Target, a metal-binding protein from Halieaceae: MKMRAHTLAILIGLLLAPRVMASDSQEITLMKVYKSETCGCCLHWMAHLEEHQISSEGVHPQNLASFKEAFGIAPQFQSCHTGVIDDRFVFEGHVPAKHIKQFLESPPSGAIGLSVPGMPVGSPGMEIGDRFDPYTVVQLNADGTTQPFAQISTPSDQF
Starting design, a 65-residue minibinder: QEDDEDYETIMRALGYQAREFMEKNKNPEEIEKFIRKIIRKFRRFSDGDDPEAYEEFEEFLEEIR

Predicted structure:
């Protein structure tokens, strides 16, 4: 039974082959979007990413909830989809492409990604008329702590 | 179902999370506790049936202590 052993050995190699890979990911960025097959707002978020030079593809795991749990995303920070870049950084929910790029340009020490909990009206992919619910882009850390990354008070803060 | 791609994504992501944790926390007991937690997360996600893979990961973790 060695099928997963080669994958785990690659993982160990990645732990020893560090930071250079992160600095080169900006020119070809692929977001894997873990979602249900029928998620419409997820597709709208993916369109927002494409408009901002972030390519994406949908992935439909057998159990999305188990995937989020394995990634370590606490329930209060969860949303309808989970975006993953480089098999490393998580972008949970309707995170603006602006903030995704800011994060990737200089990832904060100890961070695993960003979350926009829930589905705030007016966030990218959740535009409903003229309504806008202010929200916080939250940084998720490996130790389970979180901190504000950006405060989004008006639609223009997302661009 | 694309189990291999999902498992590989989770495994790689958990490895990066371990590295991030170790950069901010230098206490060997806290590092070992975190690493055991990651191994348990992966076992629950994968239904736990490749003991050779887990032994290799645990051996690596001992080397970095």
């Amino acid at each position: 039974m060695k099928m997963r052993a080669h994958t785990l050995a690659i993982l160990i190699g990645l732990l020893l082959a560090p930071r250079v890979m992160a600095s080169d990911s900006q020119e070809i960025t692929l977001m894997k979007v873990y979602k249900s097959e029928t998620c419409g707002c997820c597709l709208h978020w993916m369109a927002h990413l494409e408009e901002h030079q972030i390519s994406s593809e949908g992935v439909h795991p057998q159990n999305l909830a188990s995937f989020k749990e394995a990634f370590g995303i606490a329930p209060q920070f969860q949303s309808c989809h989970t975006g993953v870049i480089d098999d490393r950084f998580v972008f949970e929910g309707h995170v603006p492409a602006k903030h995704i790029k800011q994060f990737l340009e200089s990832p904060p020490s100890g961070a695993i990604g960003l979350s926009v909990p829930g589905m705030p009206v007016g966030s990218p992919g959740m535009e409903i008329g003229d309504r806008f619910d202010p929200y916080t882009v939250v940084q998720l850390n490996a130790d389970g702590t979180t901190q504000p990354f950006a405060q989004i008070s008006t639609p223009s803060d997302q661009f | 179902q694309e189990d291999d791609e999902d498992y590989e994504t989770i495994m790689r992501a958990l490895g990066y999370q371990a590295r991030e944790f170790m950069e901010k926390n230098k206490n060997p007991e806290e590092i070992e506790k975190f690493i055991r937690k990651i191994i348990r997360k992966f076992r629950r996600f994968s239904d736990g049936d490749d003991p050779e893979a887990y032994e290799e990961f645990e051996e690596f973790l001992e080397e970095i202590r």

The structures and binding effects described here are plausible, but all of them were computed and none has been measured.

## F34H

The first mutation replaced a phenylalanine in helix 2 of the binder with histidine. In the starting design, F34 lay against the target's A142, a small nonpolar residue in a loop, so the contact was a modest one between two nonpolar side chains. The design with H34 ranked worse than the starting design, which therefore remained the current lead. In the new model, H34 made only marginal contact with A142. Histidine is smaller and more polar than phenylalanine, which probably made it a poorer partner for an alanine.

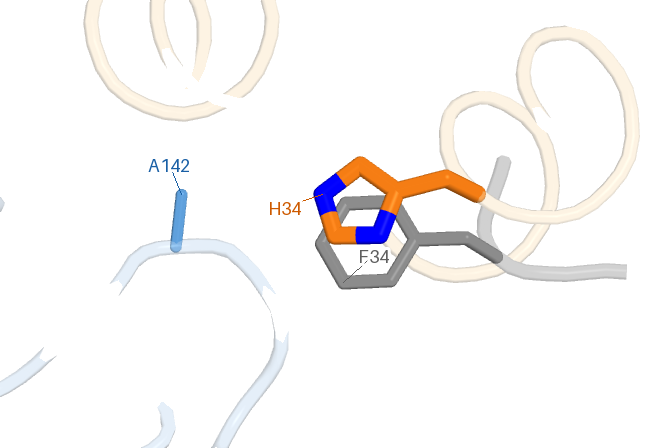
Close-up of F34H beside the target's A142, with the old side chain in gray, the new one in orange and the target in blue. Each close-up shows one of several predicted models, with close polar atoms joined by dashes; a bond that most other predictions lack is treated as absent in the text.

## A13P with R19K

Two mutations in helix 1 were made together. A13 sat against the target's F71, and its backbone was hydrogen-bonded to the backbone of the target's D87. R19 lay close to the target's R88, a pairing of like charges, and R19K kept the positive charge. The pair was predicted to be severely damaging, and the current lead stayed as it was. No reliable placement of this binder on the target emerged, so its new contacts cannot be read. The likelier culprit is A13P, since proline lacks the backbone N–H of other residues and tends to disrupt a helix, but the two mutations were not separated.

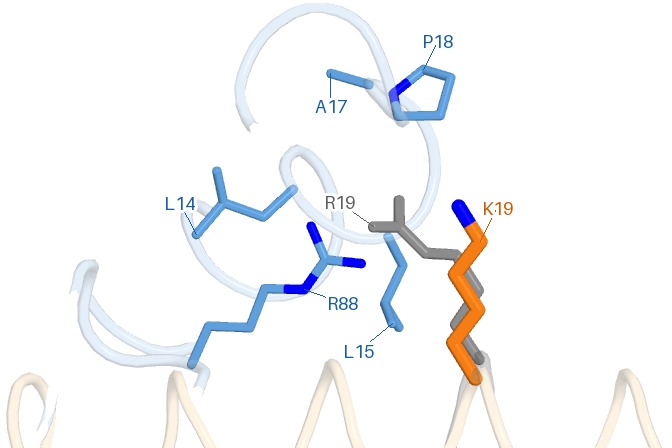
Close-up of R19K, with the variant laid onto the earlier design's pose, near the target's R88, L14 and L15.

## R44K

This design exchanged one positively charged residue for another in helix 2. R44 had made only slight contact with the target's E69, a negatively charged helix residue. With lysine in its place, the design ranked better than the starting design and became the current lead. K44 formed a salt bridge with E69 in the new model, and the binder shifted somewhat on the target. Because both side chains are positive, charge alone cannot account for the gain; the shorter, slimmer lysine may simply have suited the new placement better.

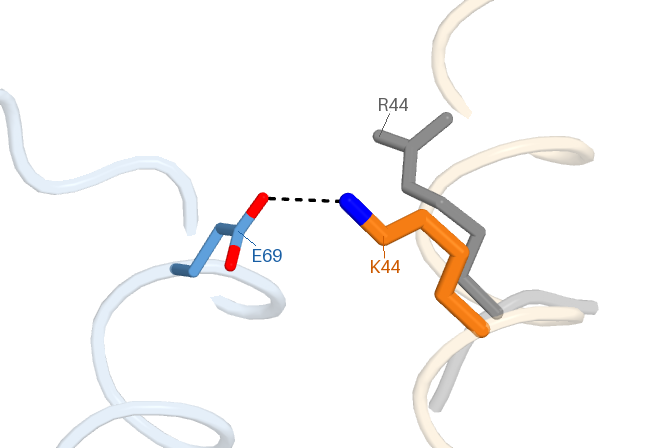
Close-up of R44K beside the target's E69.

## Y16E with E20K

Both mutations fell in helix 1, near the target's R88. Y16 packed against that arginine. E20 formed a salt bridge with it, and its side chain also packed on G110 of the target and hydrogen-bonded to that residue's backbone. Y16E brought in a negative charge, while E20K reversed one. Predicted binding was greatly reduced, and the current lead was retained. The calculation found no dependable pose to inspect. Lysine at position 20 would put a positive charge where a negative one had faced R88, a plausible source of repulsion, although Y16E may have contributed as much or more.

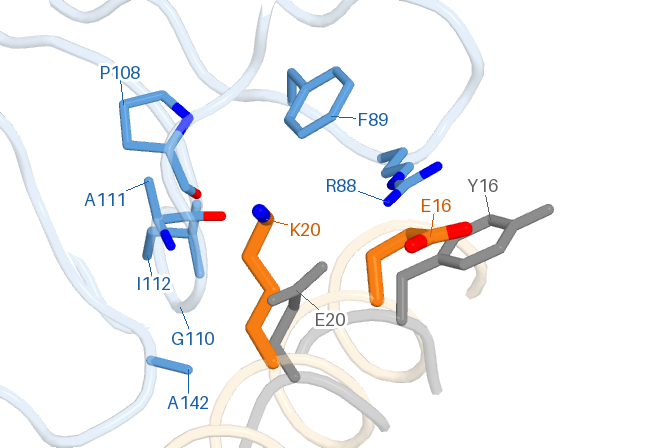
Close-up of Y16E and E20K, with the variant laid onto the earlier design's pose, around the target's R88, G110 and I112.

## I10S with E20R

I10, in helix 1, packed on the target's F67, A70 and F71, a nonpolar patch on a helix. I10S replaced it with a small polar side chain. E20, which held the salt bridge to the target's R88 and the contacts with G110, became arginine in the same design. This combination was strongly disfavored by the calculation and was not carried forward. Its position on the target could not be predicted with confidence. Serine offers far less nonpolar surface to the two phenylalanines, and arginine at position 20 would set like charges together; either change could have been costly, and the result does not say which was.

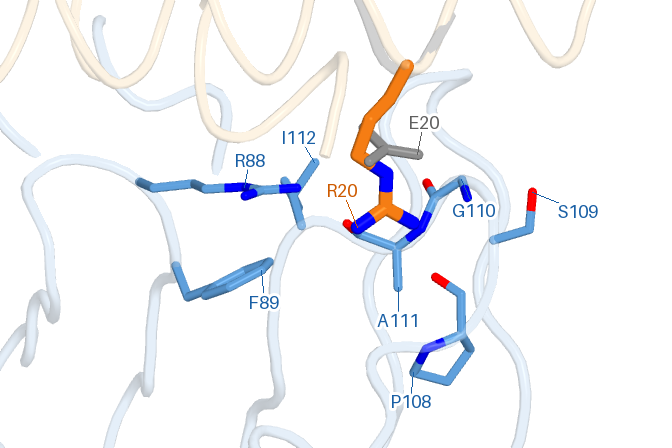
Close-up of E20R, with the variant laid onto the earlier design's pose, near the target's R88, S109 and G110.

## Y16V

Here position 16 was changed alone. The tyrosine in the current lead packed on the target's R88, and valine replaced it with a smaller, wholly nonpolar side chain. The design ranked far worse, so Y16 was kept. The model gave no trustworthy interface for V16. Since nothing else had changed, the loss can be assigned to this mutation: valine has neither the aromatic ring nor the hydroxyl group of tyrosine, and the arginine probably lost a good packing partner.

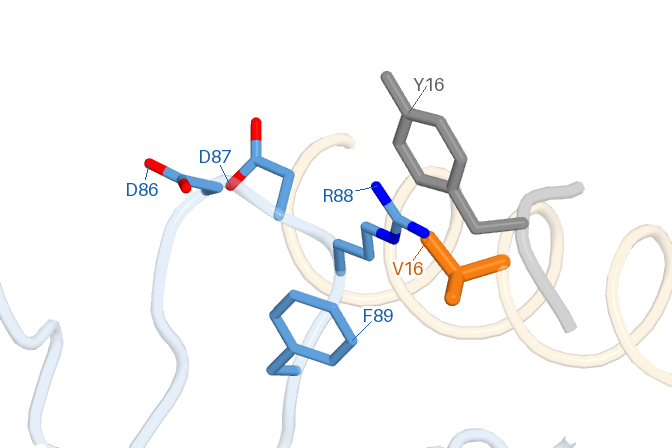
Close-up of Y16V, with the variant laid onto the earlier design's pose, near the target's D86, D87 and R88.

## E2Q with K24P

E2 lies in the loop before helix 1 and came only marginally near the target's H60. K24, farther along helix 1, packed on the target's loop residues S109 and G110. E2Q removed a negative charge, and K24P put a proline into the helix. The design was predicted to bind far worse than the current lead, which was left unchanged. Where the altered binder would sit remained uncertain. The proline is the likelier cause, given its tendency to break helices, though E2Q was never tested alone.

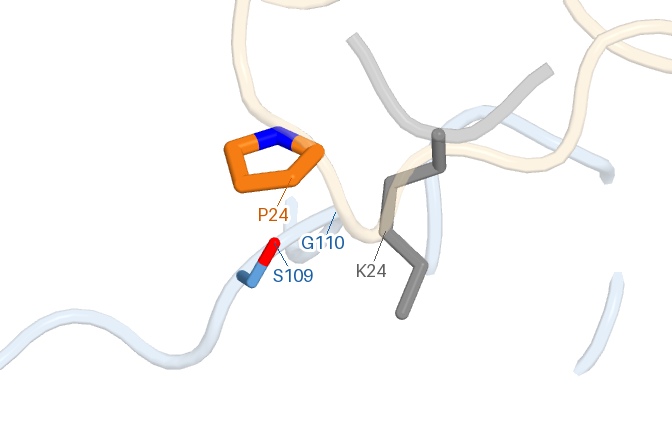
Close-up of K24P, with the variant laid onto the earlier design's pose, near the target's S109 and G110.

## R12M with K41M

Two positive charges were removed at once. R12, in helix 1, packed on the target's D87 and formed a salt bridge with it. K41, in helix 2, lay at the edge of contact with E69, A70 and G72 of the target. Methionine, flexible and uncharged, took both places. Predicted binding fell sharply, and neither mutation was kept. The modelled complex was too uncertain to show what M12 and M41 touched. Methionine cannot form a salt bridge with D87, which probably explains part of the loss; the share due to K41M is unknown.

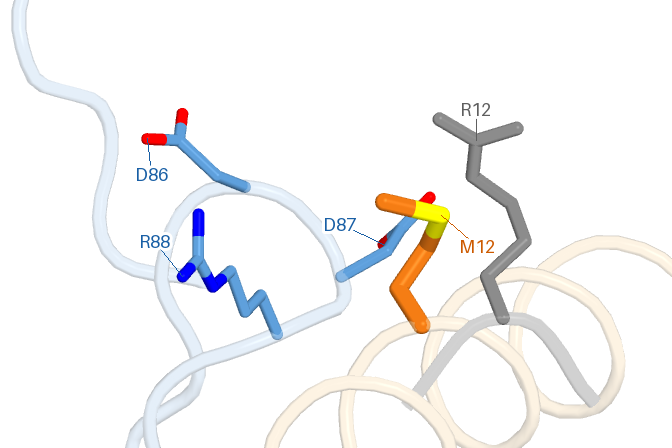
Close-up of R12M, with the variant laid onto the earlier design's pose, near the target's D86, D87 and R88.

## Y16F

This design returned to position 16 with the smallest possible change: phenylalanine keeps the aromatic ring of tyrosine and lacks only its hydroxyl. In the current lead, the tyrosine packed on the target's R88. Y16F was nonetheless predicted to be highly damaging, and Y16 stayed. As no confident complex was obtained, the new contacts are unknown. The hydroxyl seems to matter in the calculation, perhaps because it gives the side chain a polar end, but the listed contacts include no hydrogen bond from Y16 that would explain so large an effect.

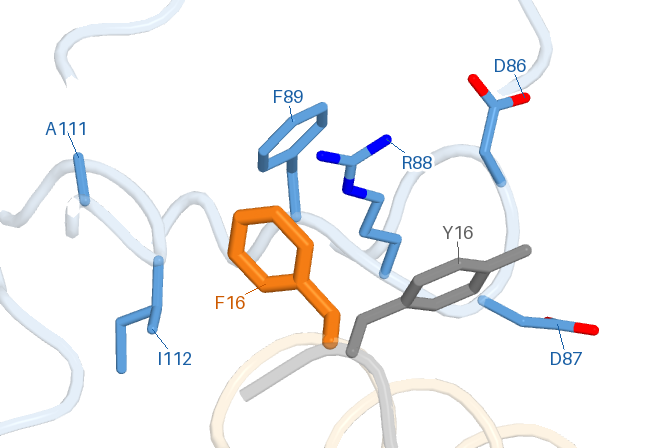
Close-up of Y16F, with the variant laid onto the earlier design's pose, near the target's D87, R88 and I112.

## I10V with K41A

I10 packed on the target's F67, A70 and F71, and K41 skirted E69, A70 and G72. I10V kept a branched nonpolar side chain but made it smaller, while K41A removed both the length and the charge of the lysine. Against the current lead, this design ranked far worse and was dropped. It yielded no interpretable interface. Valine may fill the space beside the two phenylalanines less well than isoleucine, and alanine is too short to reach as far as lysine; the two effects cannot be told apart.

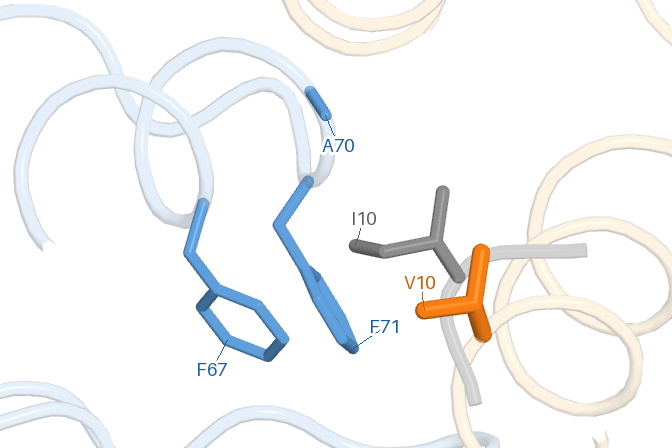
Close-up of I10V, with the variant laid onto the earlier design's pose, near the target's F67, A70 and F71.

## A13M with Y16S

Position 13, in contact with the target's F71 and joined backbone to backbone with D87, received the larger nonpolar methionine. At the same time Y16, packed on the target's R88, became a small polar serine. The calculation strongly disfavored the pair, and the current lead was unchanged. No settled pose was available for comparison. Loss of the tyrosine's aromatic ring is a likely contributor, so the result says little about whether methionine at position 13 could be accommodated.

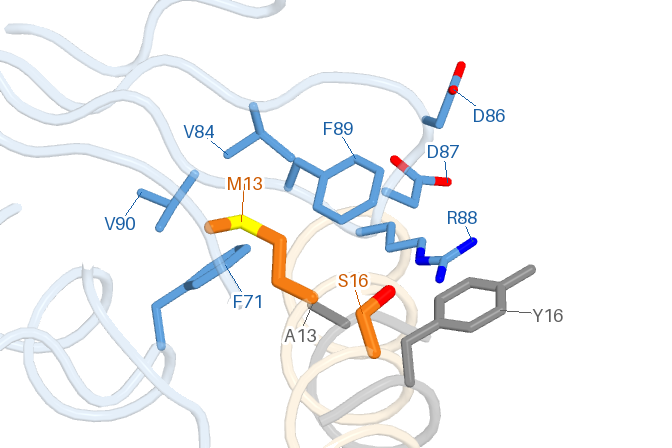
Close-up of A13M and Y16S, with the variant laid onto the earlier design's pose, near the target's F71, D87 and R88.

## F21N with K41H

F21, in helix 1, packed on the target's D143, and K41 again made only slight contact with E69, A70 and G72. Asparagine replaced the aromatic ring with a short polar side chain; histidine replaced the lysine with one less reliably charged. The outcome was a large predicted loss, and neither mutation was adopted. The contacts of N21 and H41 could not be established. Less packing at position 21 and weaker positive charge at position 41 are both possible reasons.

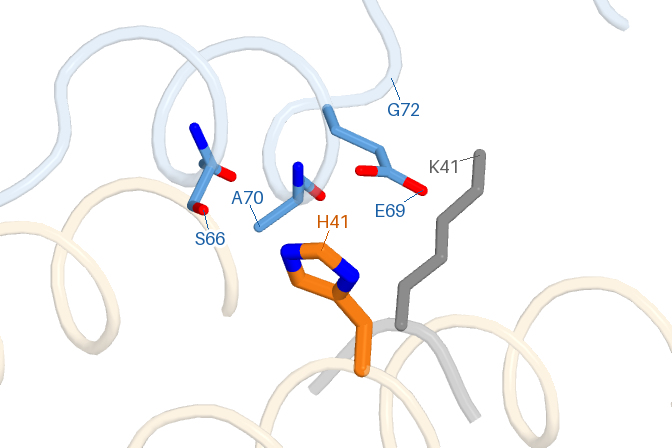
Close-up of K41H, with the variant laid onto the earlier design's pose, near the target's E69, A70 and G72.

## D6H with E20A

D6, near the start of helix 1, made slight contact with the target's Y34, V59 and P61. E20 still held its salt bridge to R88 and its contacts with G110. D6H introduced an aromatic ring, and E20A cut the glutamate back to a methyl group. Predicted binding was improved, and the design became the current lead with both mutations. H6 now packed on Y34 and P61. A20 kept its packing on G110 but lost the salt bridge. As the binder shifted, F21 came against the target's A142, and the side chain of E23 hydrogen-bonded to the backbone of G110. These new contacts may have offset the lost salt bridge, though the separate contributions are unknown.

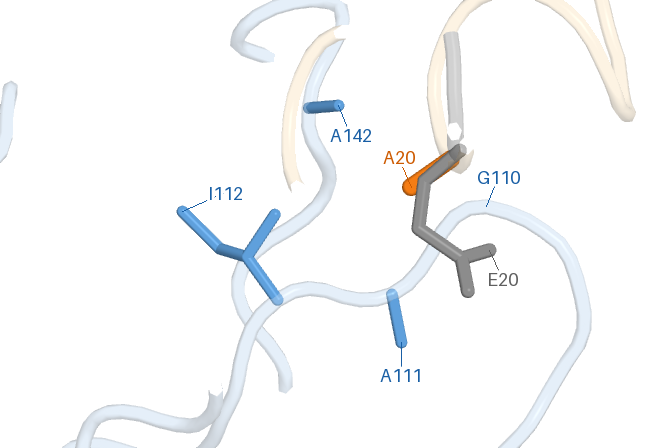
Close-up of E20A, with the old binder laid onto the new pose, near the target's G110, A111 and A142.

## A13E with F34M

A13 still packed on the target's F71 and shared its backbone hydrogen bond with D87, while F34 packed on A142. This design placed a negatively charged glutamate at position 13 and a flexible, nonaromatic methionine at position 34. It was predicted to bind far worse, and the current lead held. The binder's placement was not resolved. Glutamate would bring a charge up to nonpolar F71 and near the like-charged D87, an unfavorable setting on both counts, but F34M could also have played a part.

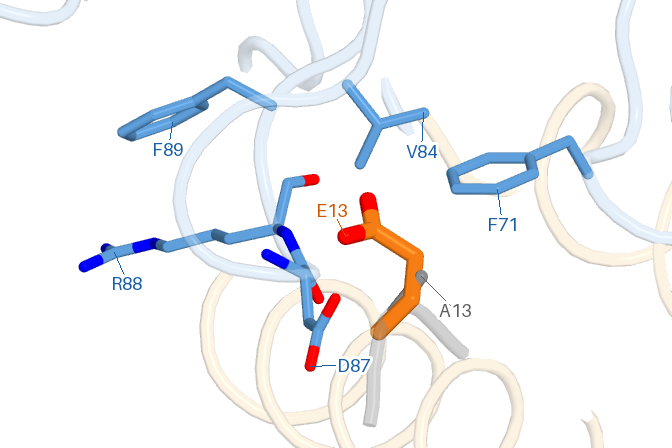
Close-up of A13E, with the variant laid onto the earlier design's pose, near the target's F71, D87 and R88.

## A13V with K41R

The same alanine was changed to valine, a modestly larger nonpolar residue, and K41, at the margin of E69, A70 and G72, to arginine. The design ranked better and replaced the current lead, carrying both mutations forward. V13 packed on D87 as well as F71 and kept the backbone hydrogen bond. R41 packed on A70 and G72, and its side chain hydrogen-bonded to the backbone of A70. The pose moved again: E2 gained a side-chain hydrogen bond to the backbone of the target's Q62 and packed on F67, whereas T9 lost its hydrogen bond to D87. The added contacts at both mutated positions are consistent with the gain but do not divide it between them.

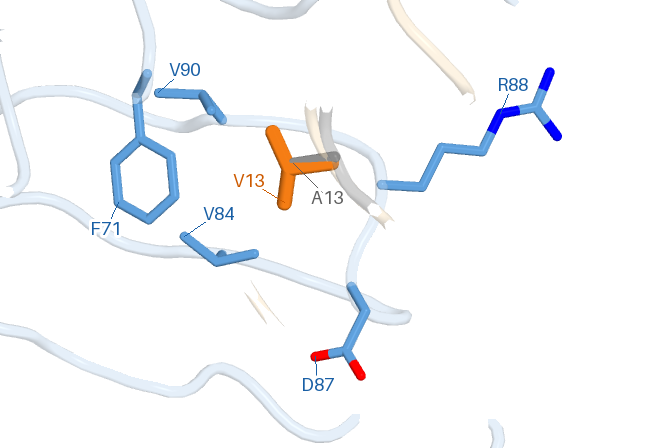
Close-up of A13V near the target's F71, D87 and R88.

## Q1D with L14F

Q1, in the opening loop, formed a hydrogen bond through its backbone to the target's Q62. The binder's own L14, in helix 1, just reached the target's A70. Q1D added a negative charge, and L14F a bulky aromatic ring. Predicted binding was much reduced, and the current lead was kept. This time the contacts could be followed. F14 packed on A70, and T9 gained hydrogen bonds to K32 and D87, but D1 had no steady contact and E2 lost both its hydrogen bond to Q62 and its packing on F67. The loosened opening loop may have contributed; the contacts alone do not explain so large a drop.

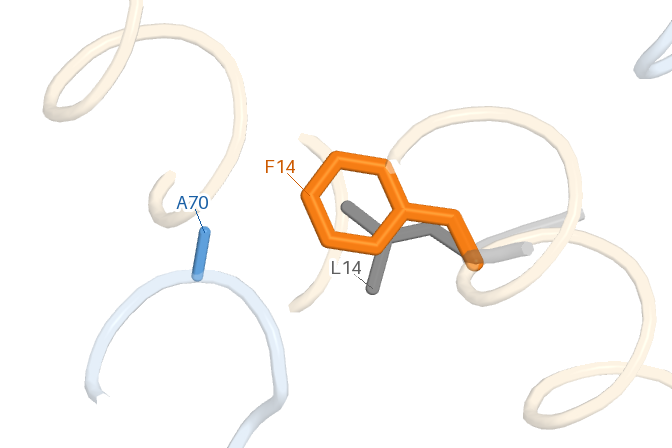
Close-up of L14F, with the old binder laid onto the new pose, near the target's A70.

## What this target wants from a binder

The best design overall was the one reached with A13V and K41R, which also carried R44K, D6H and E20A. It was predicted to bind far better than the starting design.

Final design: QEDDEHYETIMRVLGYQARAFMEKNKNPEEIEKFIRKIIRRFRKFSDGDDPEAYEEFEEFLEEIR

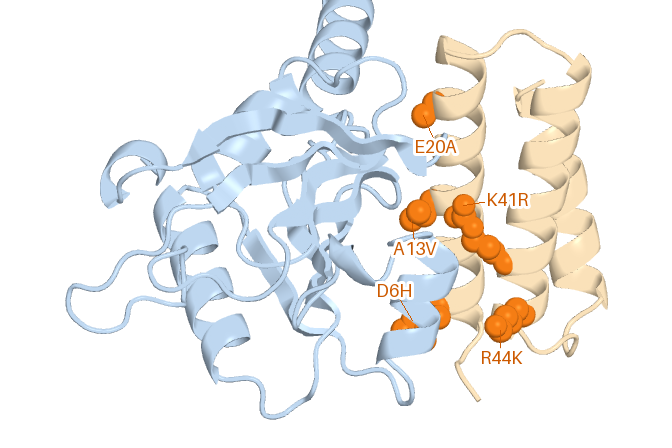
The whole final complex, with the target in pale blue, the binder in pale orange and the side chains that differ from the starting design as orange spheres.

The predictions favor a first helix that carries most of the interface. Tyrosine at position 16, against the target's R88, is the clearest requirement: valine and phenylalanine each failed there alone. Position 10 faces F67, A70 and F71 and appears to want isoleucine, although serine and valine were tried only alongside other mutations. Position 13 seems to suit a compact nonpolar residue such as valine; proline, methionine and glutamate all appeared in poor designs, again in company. At position 20, near R88, alanine was acceptable with D6H, while lysine and arginine were found only in designs that ranked far worse, so added positive charge is best avoided.

In the second helix, lysine at position 44 suits the target's E69, and phenylalanine at position 34 is preferred to histidine beside A142. Arginine at position 41 belonged to a better design, whereas methionine, alanine and histidine did not, which hints at a need for a long, positively charged side chain. Prolines within the first helix are a poor risk, and the opening loop, which meets Q62 and F67, is best altered cautiously.